Engineer: Which surface does this minibinder cover on its target, a universal stress protein from Pseudomonadota?

Target: MYHRILVPIDGSKTAALGLQEAIRLAAEQKSGLHLLHVIDDFPMLVEMANVVAYNNVIHSLREYGEKLLSDARALAAKSGIQAEVALREVTGGRVATIVLAEAKAAGCDLIVMGTHGRRGVSRLTLGSDAELVVRASPVPVLLVRHPGEEPA

Starting binder: MKVRIVIEPRDYTKEELKELFRKKGVDADVYELTGRLAAVFWANGLSVWLALSPGPPMVYEAEVN

Predicted structure:
């Protein structure tokens, strides 16, 4: 059914739910998983005037991203799925643009991501990147979040 | 109860899309999201949002309670 599923990972609870749902679908359909983390360093550029401090922070963000992807790949492996991983950076751009480009480059035919929702199912609430992905995606987008309560 | 939902890559009205889910026993809300329809419902203990696109048919299977 789906050949390859793109799963953006950002360490949030909603992204973790997206990953779990993608693993379930991949196991049922024998799909490949492509796990993506995007480092958005634009806010750091605006706030930092010190090149050394900036370089230390970006290094830490890369280590964190690698850890996120390693943990996500291990979770997929528990369900018998060997996931591919990608770490990308964007400066002065949109995370959504990187997500869409990665889906195309990796040949993904589904995007599964979490959403930062509001209270209740009857209210459609999305983060700005999720909204942009839905608007521009040439493939289906599946969004998930936990019903009932907001993340802390 | 496990259901299989197939959404063809065609234009739907909100009513058509809602009826598609209702025929499967799923009470979905349907919204316009950035010029595309999205069906929102509960499955596997999650709030699931399926956003329509011009790609291949969306096929979704899940436990619906």
């Amino acid at each position: 059914m789906y050949h390859r599923i793109l799963v953006p990972i950002d360490g949030s609870k909603t992204a973790a739910l997206g990953l779990q749902e993608a693993i379930r679908l991949a196991a049922e359909q024998k799909s490949g998983l492509h796990l993506l983390h995007v480092i958005d360093d634009f806010p750091m550029l605006v706030e930092m005037a010190n090149v050394v401090a900036y370089n230390n922070v970006i290094h830490s963000l890369r280590e964190y991203g690698e850890k996120l992807l390693s943990d996500a790949r291990a979770l997929a492996a528990k369900s018998g799925i060997q996931a591919e991983v990608a770490l990308r950076e964007v400066t002065g751009g949109r995370v959504a643009t990187i997500v869409l480009a990665e889906a195309k480059a990796a040949g993904c035919d589904l995007i599964v991501m979490g959403t930062h929702g509001r209270r209740g199912v009857s209210r459609l609430t999305l983060g700005s990147d999720a909204e942009l992905v839905v608007r521009a995606s040439p493939v289906p987008v599946l969004l998930v979040r936990h019903p009932g309560e907001e993340p802390a | 109860m496990k259901v299989r939902i197939v959404i063809e890559p065609r234009d739907y009205t909100k009513e058509e899309l809602k009826e598609l889910f209702r025929k499967k026993g799923v009470d979905a809300d349907v919204y316009e999201l950035t010029g595309r329809l999205a069906a929102v419902f509960w499955a596997n203990g999650l709030s699931v949002w399926l956003a329509l696109s011009p790609g291949p048919p969306m096929v979704y299977e899940a436990e619906v309670n």

Analyst: It covers the strand around target V141 to R145 and the neighbouring loops and helices. The binder's fourth strand pairs with it, backbone to backbone, amid largely hydrophobic side chains. All structures and effects on binding here are computed predictions, not measurements.

Engineer: In the first round, might L50→Y be expected to bind more poorly?

Analyst: Yes, poorer binding is expected. This fourth-strand leucine rests against target L142, and with tyrosine the binder has no reliable placement. The larger, more polar ring may not fit.

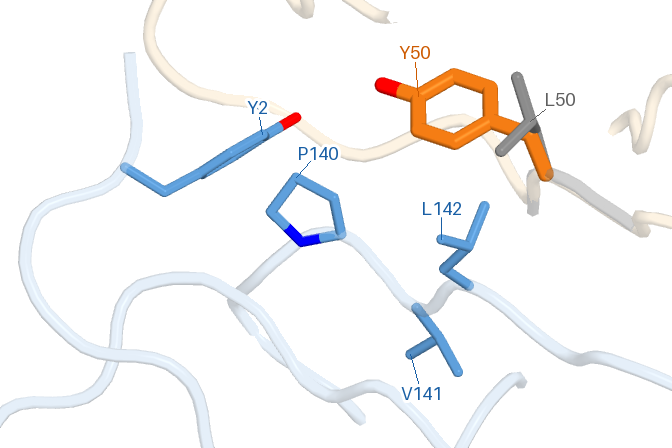
L50→Y beside target P140 and L142, with the old side chain gray, the new one orange and target residues blue. Each close-up shows one of several predicted models, with close polar atoms joined by dashes; only those that persist from model to model count as bonds in the text.

Engineer: Can W49→I/S53→A be regarded as beneficial?

Analyst: Yes, predicted binding improves, making this the best design so far. Isoleucine keeps the strand pairing and contact with target L124 and L143, but drops L126. The loop alanine gives up serine's hydrogen bond to target V139 and lies against V139 and P140. Binder S47 gains a hydrogen bond to target R145. Neither change can be credited alone.

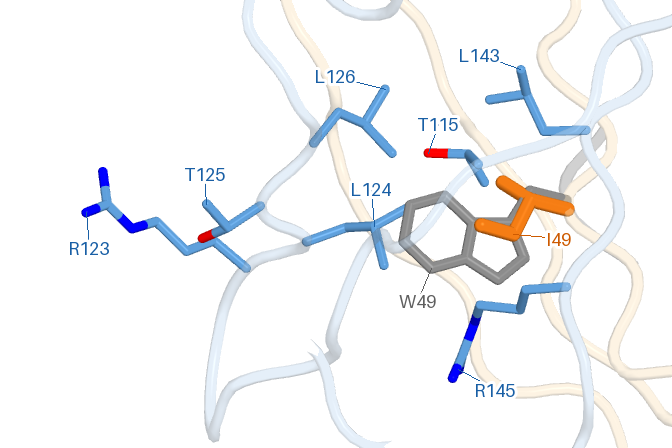
W49→I among target L124, L126 and L143.

Engineer: Real talk, is I49→F/P54→V bad news?

Analyst: Yes, modelled binding suffers. Isoleucine fits against target L124 and L143, while the loop proline grazes P138. The variant's placement is uncertain, so contacts cannot assign the blame.

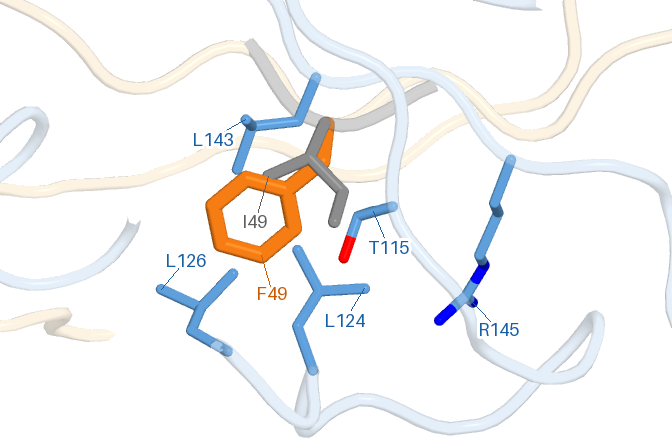
I49→F near target L124, L126 and L143.

Engineer: What verdict would you give T34→E/G45→Y?

Analyst: Unfavourable; predicted binding falls sharply. Both sit in loops, threonine against target E131 and R135, glycine skimming P147. No dependable complex emerges. Glutamate might repel E131, or tyrosine might strain a turn that needs glycine's flexibility.

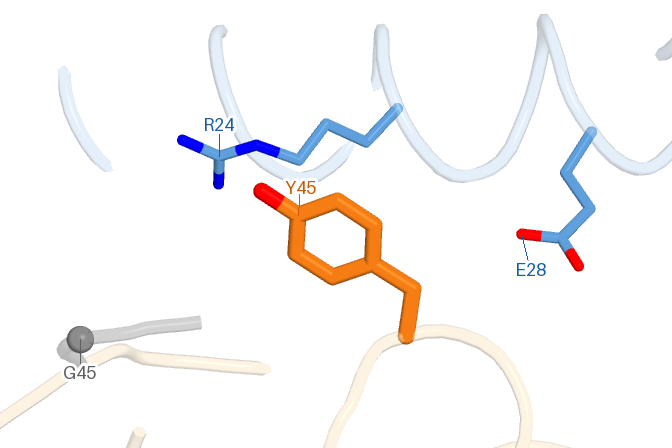
G45→Y laid onto the earlier design's pose, near target R24 and E28.

Engineer: Consider A53→W. Does it raise, lower or preserve binding?

Analyst: It roughly preserves predicted binding, so alanine stays. Tryptophan extends the loop's contact to target S137 and P138, but binder A51 loses its backbone bond to target V141 and its contact with V134. Gains and losses may cancel.

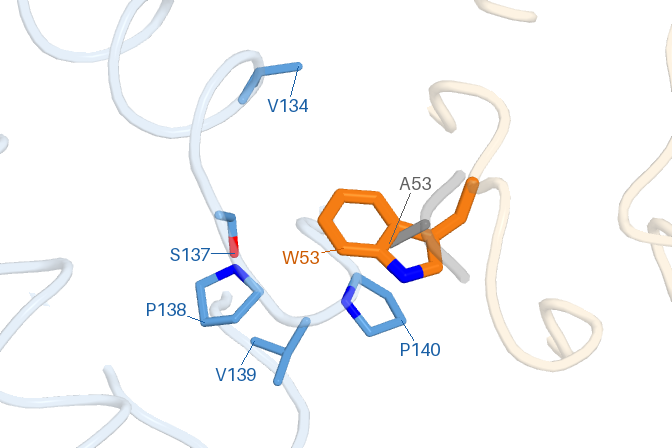
A53→W beside target S137 through P140.

Engineer: Is V40→E/A53→V worth pursuing?

Analyst: Not for binding, which is predicted to stay similar. In the third strand, glutamate trades valine's packing against target R119 and L124 for a salt bridge to R145, while binder S47 loses a hydrogen bond to that arginine. Valine at 53 meets the same residues as alanine.

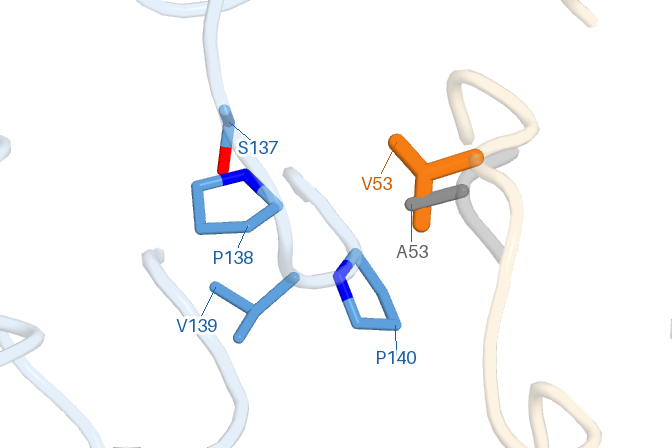
A53→V beside target V139 and P140.

Engineer: Might G45→H/L50→M bind more poorly?

Analyst: Yes, far poorer binding is expected. With the loop glycine and the leucine facing target L142 replaced, the binder cannot be placed confidently. Both positions have appeared in losing variants, so either could be responsible.

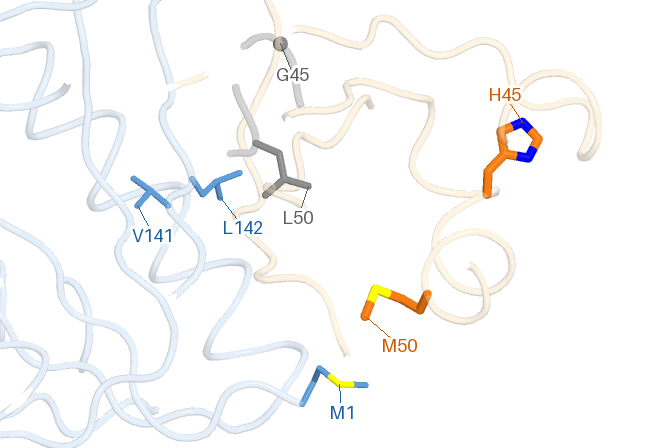
G45→H/L50→M laid onto the earlier design's pose, with target M1, V141 and L142.

Engineer: Can T34→A be regarded as beneficial?

Analyst: Yes, it improves predicted binding and is carried forward. The loop residue still touches target R135 but exchanges E131 for V134. A small nonpolar methyl plausibly suits that valine better than threonine does.

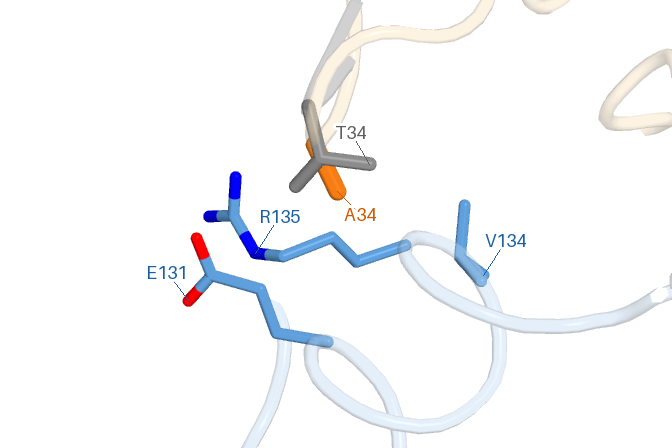
T34→A beside target E131, V134 and R135.

Engineer: Is I49→K bad news for binding?

Analyst: Yes, computed binding suffers badly. Isoleucine nestles against target L124 and L143, whereas lysine yields no trustworthy arrangement. Burying a charge between leucines is probably costly.

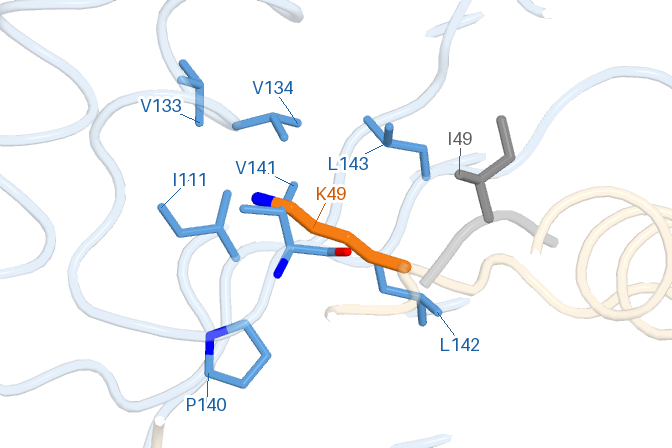
I49→K laid onto the earlier design's pose, near target V134, V141 and L143.

Engineer: What is your verdict on P54→I?

Analyst: Unfavourable; predicted binding goes down. Both residues only brush target P138, so contacts don't explain it. Proline's rigidity may help shape the binder's loop.

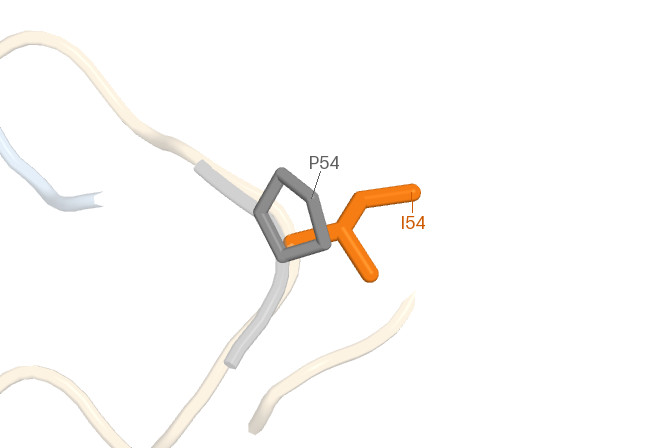
P54→I, with no target residue close enough to be drawn.

Engineer: Consider W42→E. Does it raise, lower or preserve binding?

Analyst: Modelled binding is about the same, and tryptophan stays. The third-strand ring leans on target P147, while glutamate finds no steady partner. Binder L46 picks up target E21, which may compensate, or the ring may simply contribute little.

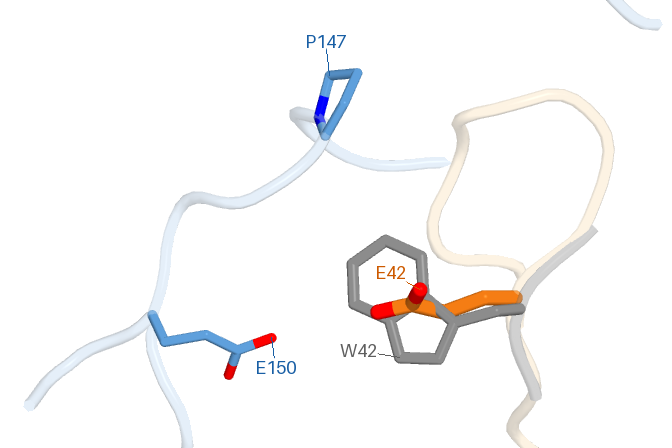
W42→E near target P147 and E150.

Engineer: Is P56→K worth pursuing?

Analyst: Yes, it is predicted to bind far better and becomes the best design so far. This loop proline has no lasting target contact, but lysine lies against target P140, presumably using its hydrocarbon stem. Binder L46 and A51 gain packing with target P147 and V141 respectively, and binder Y60 hydrogen-bonds to target R24. The benefit may therefore spread across the interface.

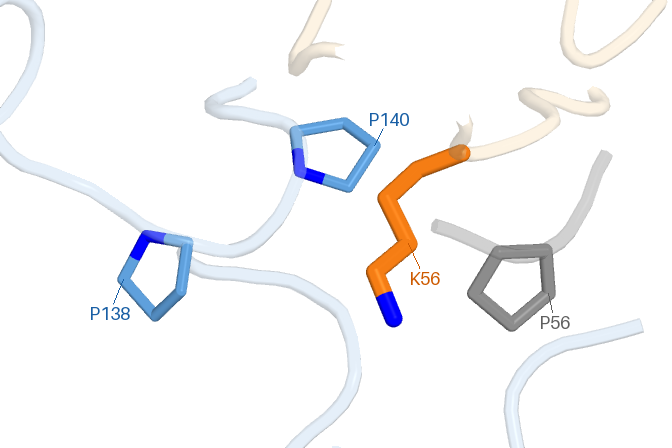
P56→K beside target P138 and P140.

Engineer: Might A51→Y/E61→H bind more poorly?

Analyst: Yes, much poorer binding is expected. In the fifth strand, histidine removes a negative charge near target E28 and touches Q29. In the fourth, tyrosine adds target L143, but binder L33 loses target L126, and binder A34 and R36 lose V134. The ring may push that segment away.

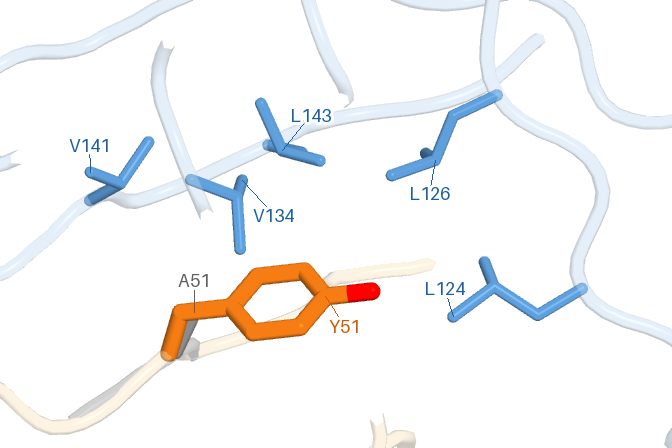
A51→Y among target V134, V141 and L143.

Engineer: Can R36→W/A51→V be regarded as beneficial?

Analyst: No, it is predicted to be strongly detrimental. The third-strand arginine hydrogen-bonds to the backbone of target R135 and S137; tryptophan bonds to V134 instead. Valine keeps the strand pairing with target V141. Losing arginine's hold on the helix end may matter, though this round doesn't separate the changes.

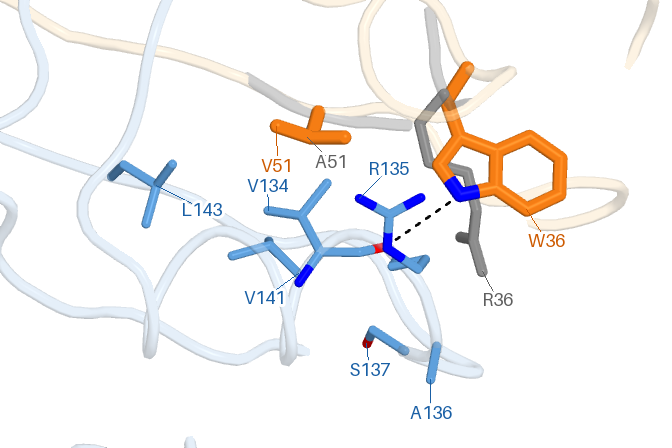
R36→W/A51→V near target V134, R135, S137 and V141.

Engineer: Is A51→V/E61→D bad news?

Analyst: No, good news: predicted binding rises, and both are kept. Valine holds target V141, though it loses V134. The shorter aspartate keeps the backbone bond to target R24, adds a hydrogen bond to Q29 and may ease repulsion from E28. The credit can't be divided, but valine's presence here casts suspicion on R36→W in the previous round.

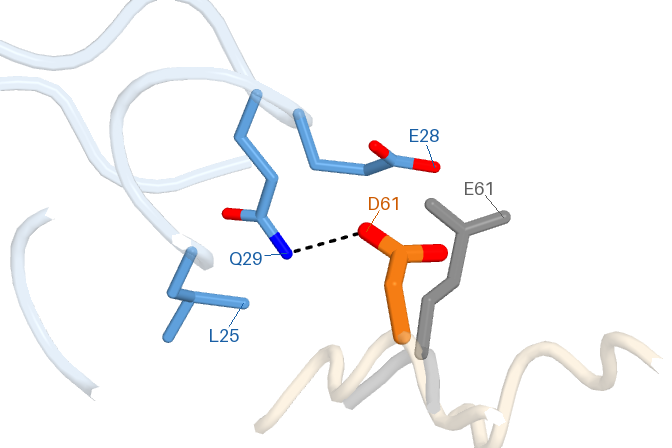
E61→D beside target L25, E28 and Q29.

Engineer: What verdict would you give I49→V/Y60→F?

Analyst: Neutral; computed binding is about flat, so neither is kept. Valine retains target L124 and L143. On the fifth strand, phenylalanine keeps target L142 but loses L25 and the hydrogen bond to E21. New polar contacts, including binder N44 with target E21, may compensate.

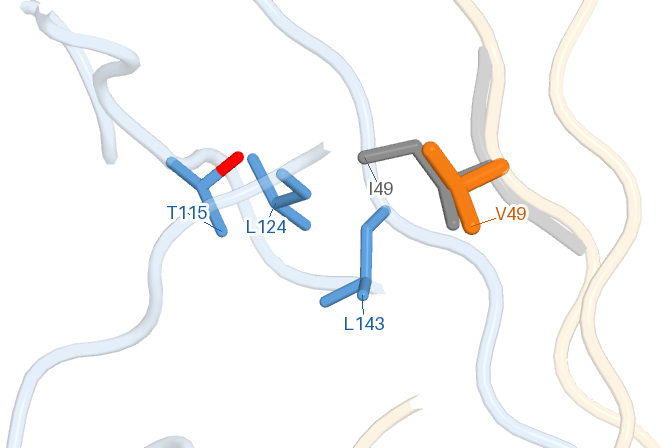
I49→V near target T115, L124 and L143.

Engineer: Consider V51→W. Does it raise, lower or preserve binding?

Analyst: It lowers predicted binding, so valine stays. Tryptophan reaches beyond target V141 to L124, L126 and V134, but binder L33 loses L126 and binder A34 loses V134. As with tyrosine, a big ring seems to displace its neighbours' packing.

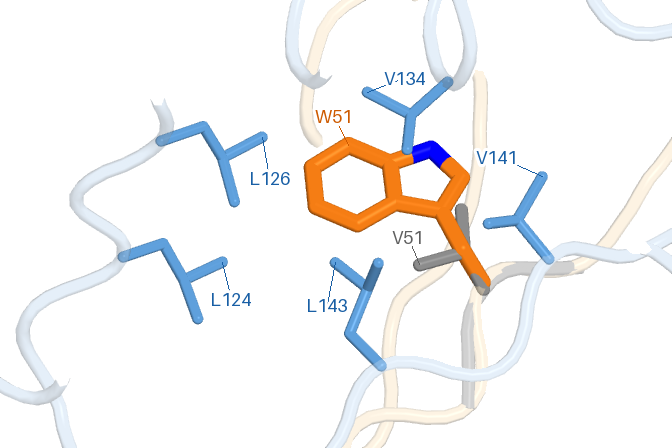
V51→W among target L124, L126, V134 and V141.

Engineer: Which design comes out best overall?

Analyst: The one carrying T34→A/W49→I/A51→V/S53→A/P56→K/E61→D. It is predicted to bind far better than the start, with a confidently modelled interface.

Its sequence: MKVRIVIEPRDYTKEELKELFRKKGVDADVYELAGRLAAVFWANGLSVILVLAPGKPMVYDAEVN

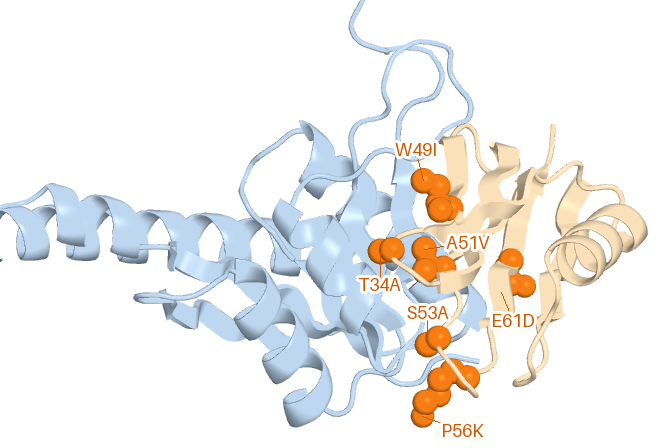
The final complex, target pale blue and binder pale orange, with side chains that differ from the start as orange spheres.

Engineer: So what does this target want from a binder?

Analyst: The predictions favour a strand paired with target V141, L143 and R145 through binder positions 51, 49 and 47. Its packing side chains do best when nonpolar and modest in size: isoleucine or perhaps valine at 49, leucine at 50 against target L142, and valine or alanine at 51.

Around that strand, they favour alanine at binder position 34, arginine at 36 for backbone hydrogen bonds, proline at 54 and lysine at 56 against target P140. Aspartate at 61 suits target Q29, and glycine at 45 looks safest, though both conclusions rest on paired changes. Binder positions 42 and 53 appear tolerant.

They disfavour lysine at 49, tyrosine at 50 and large rings at 51, where extra contact for one side chain comes at its neighbours' expense.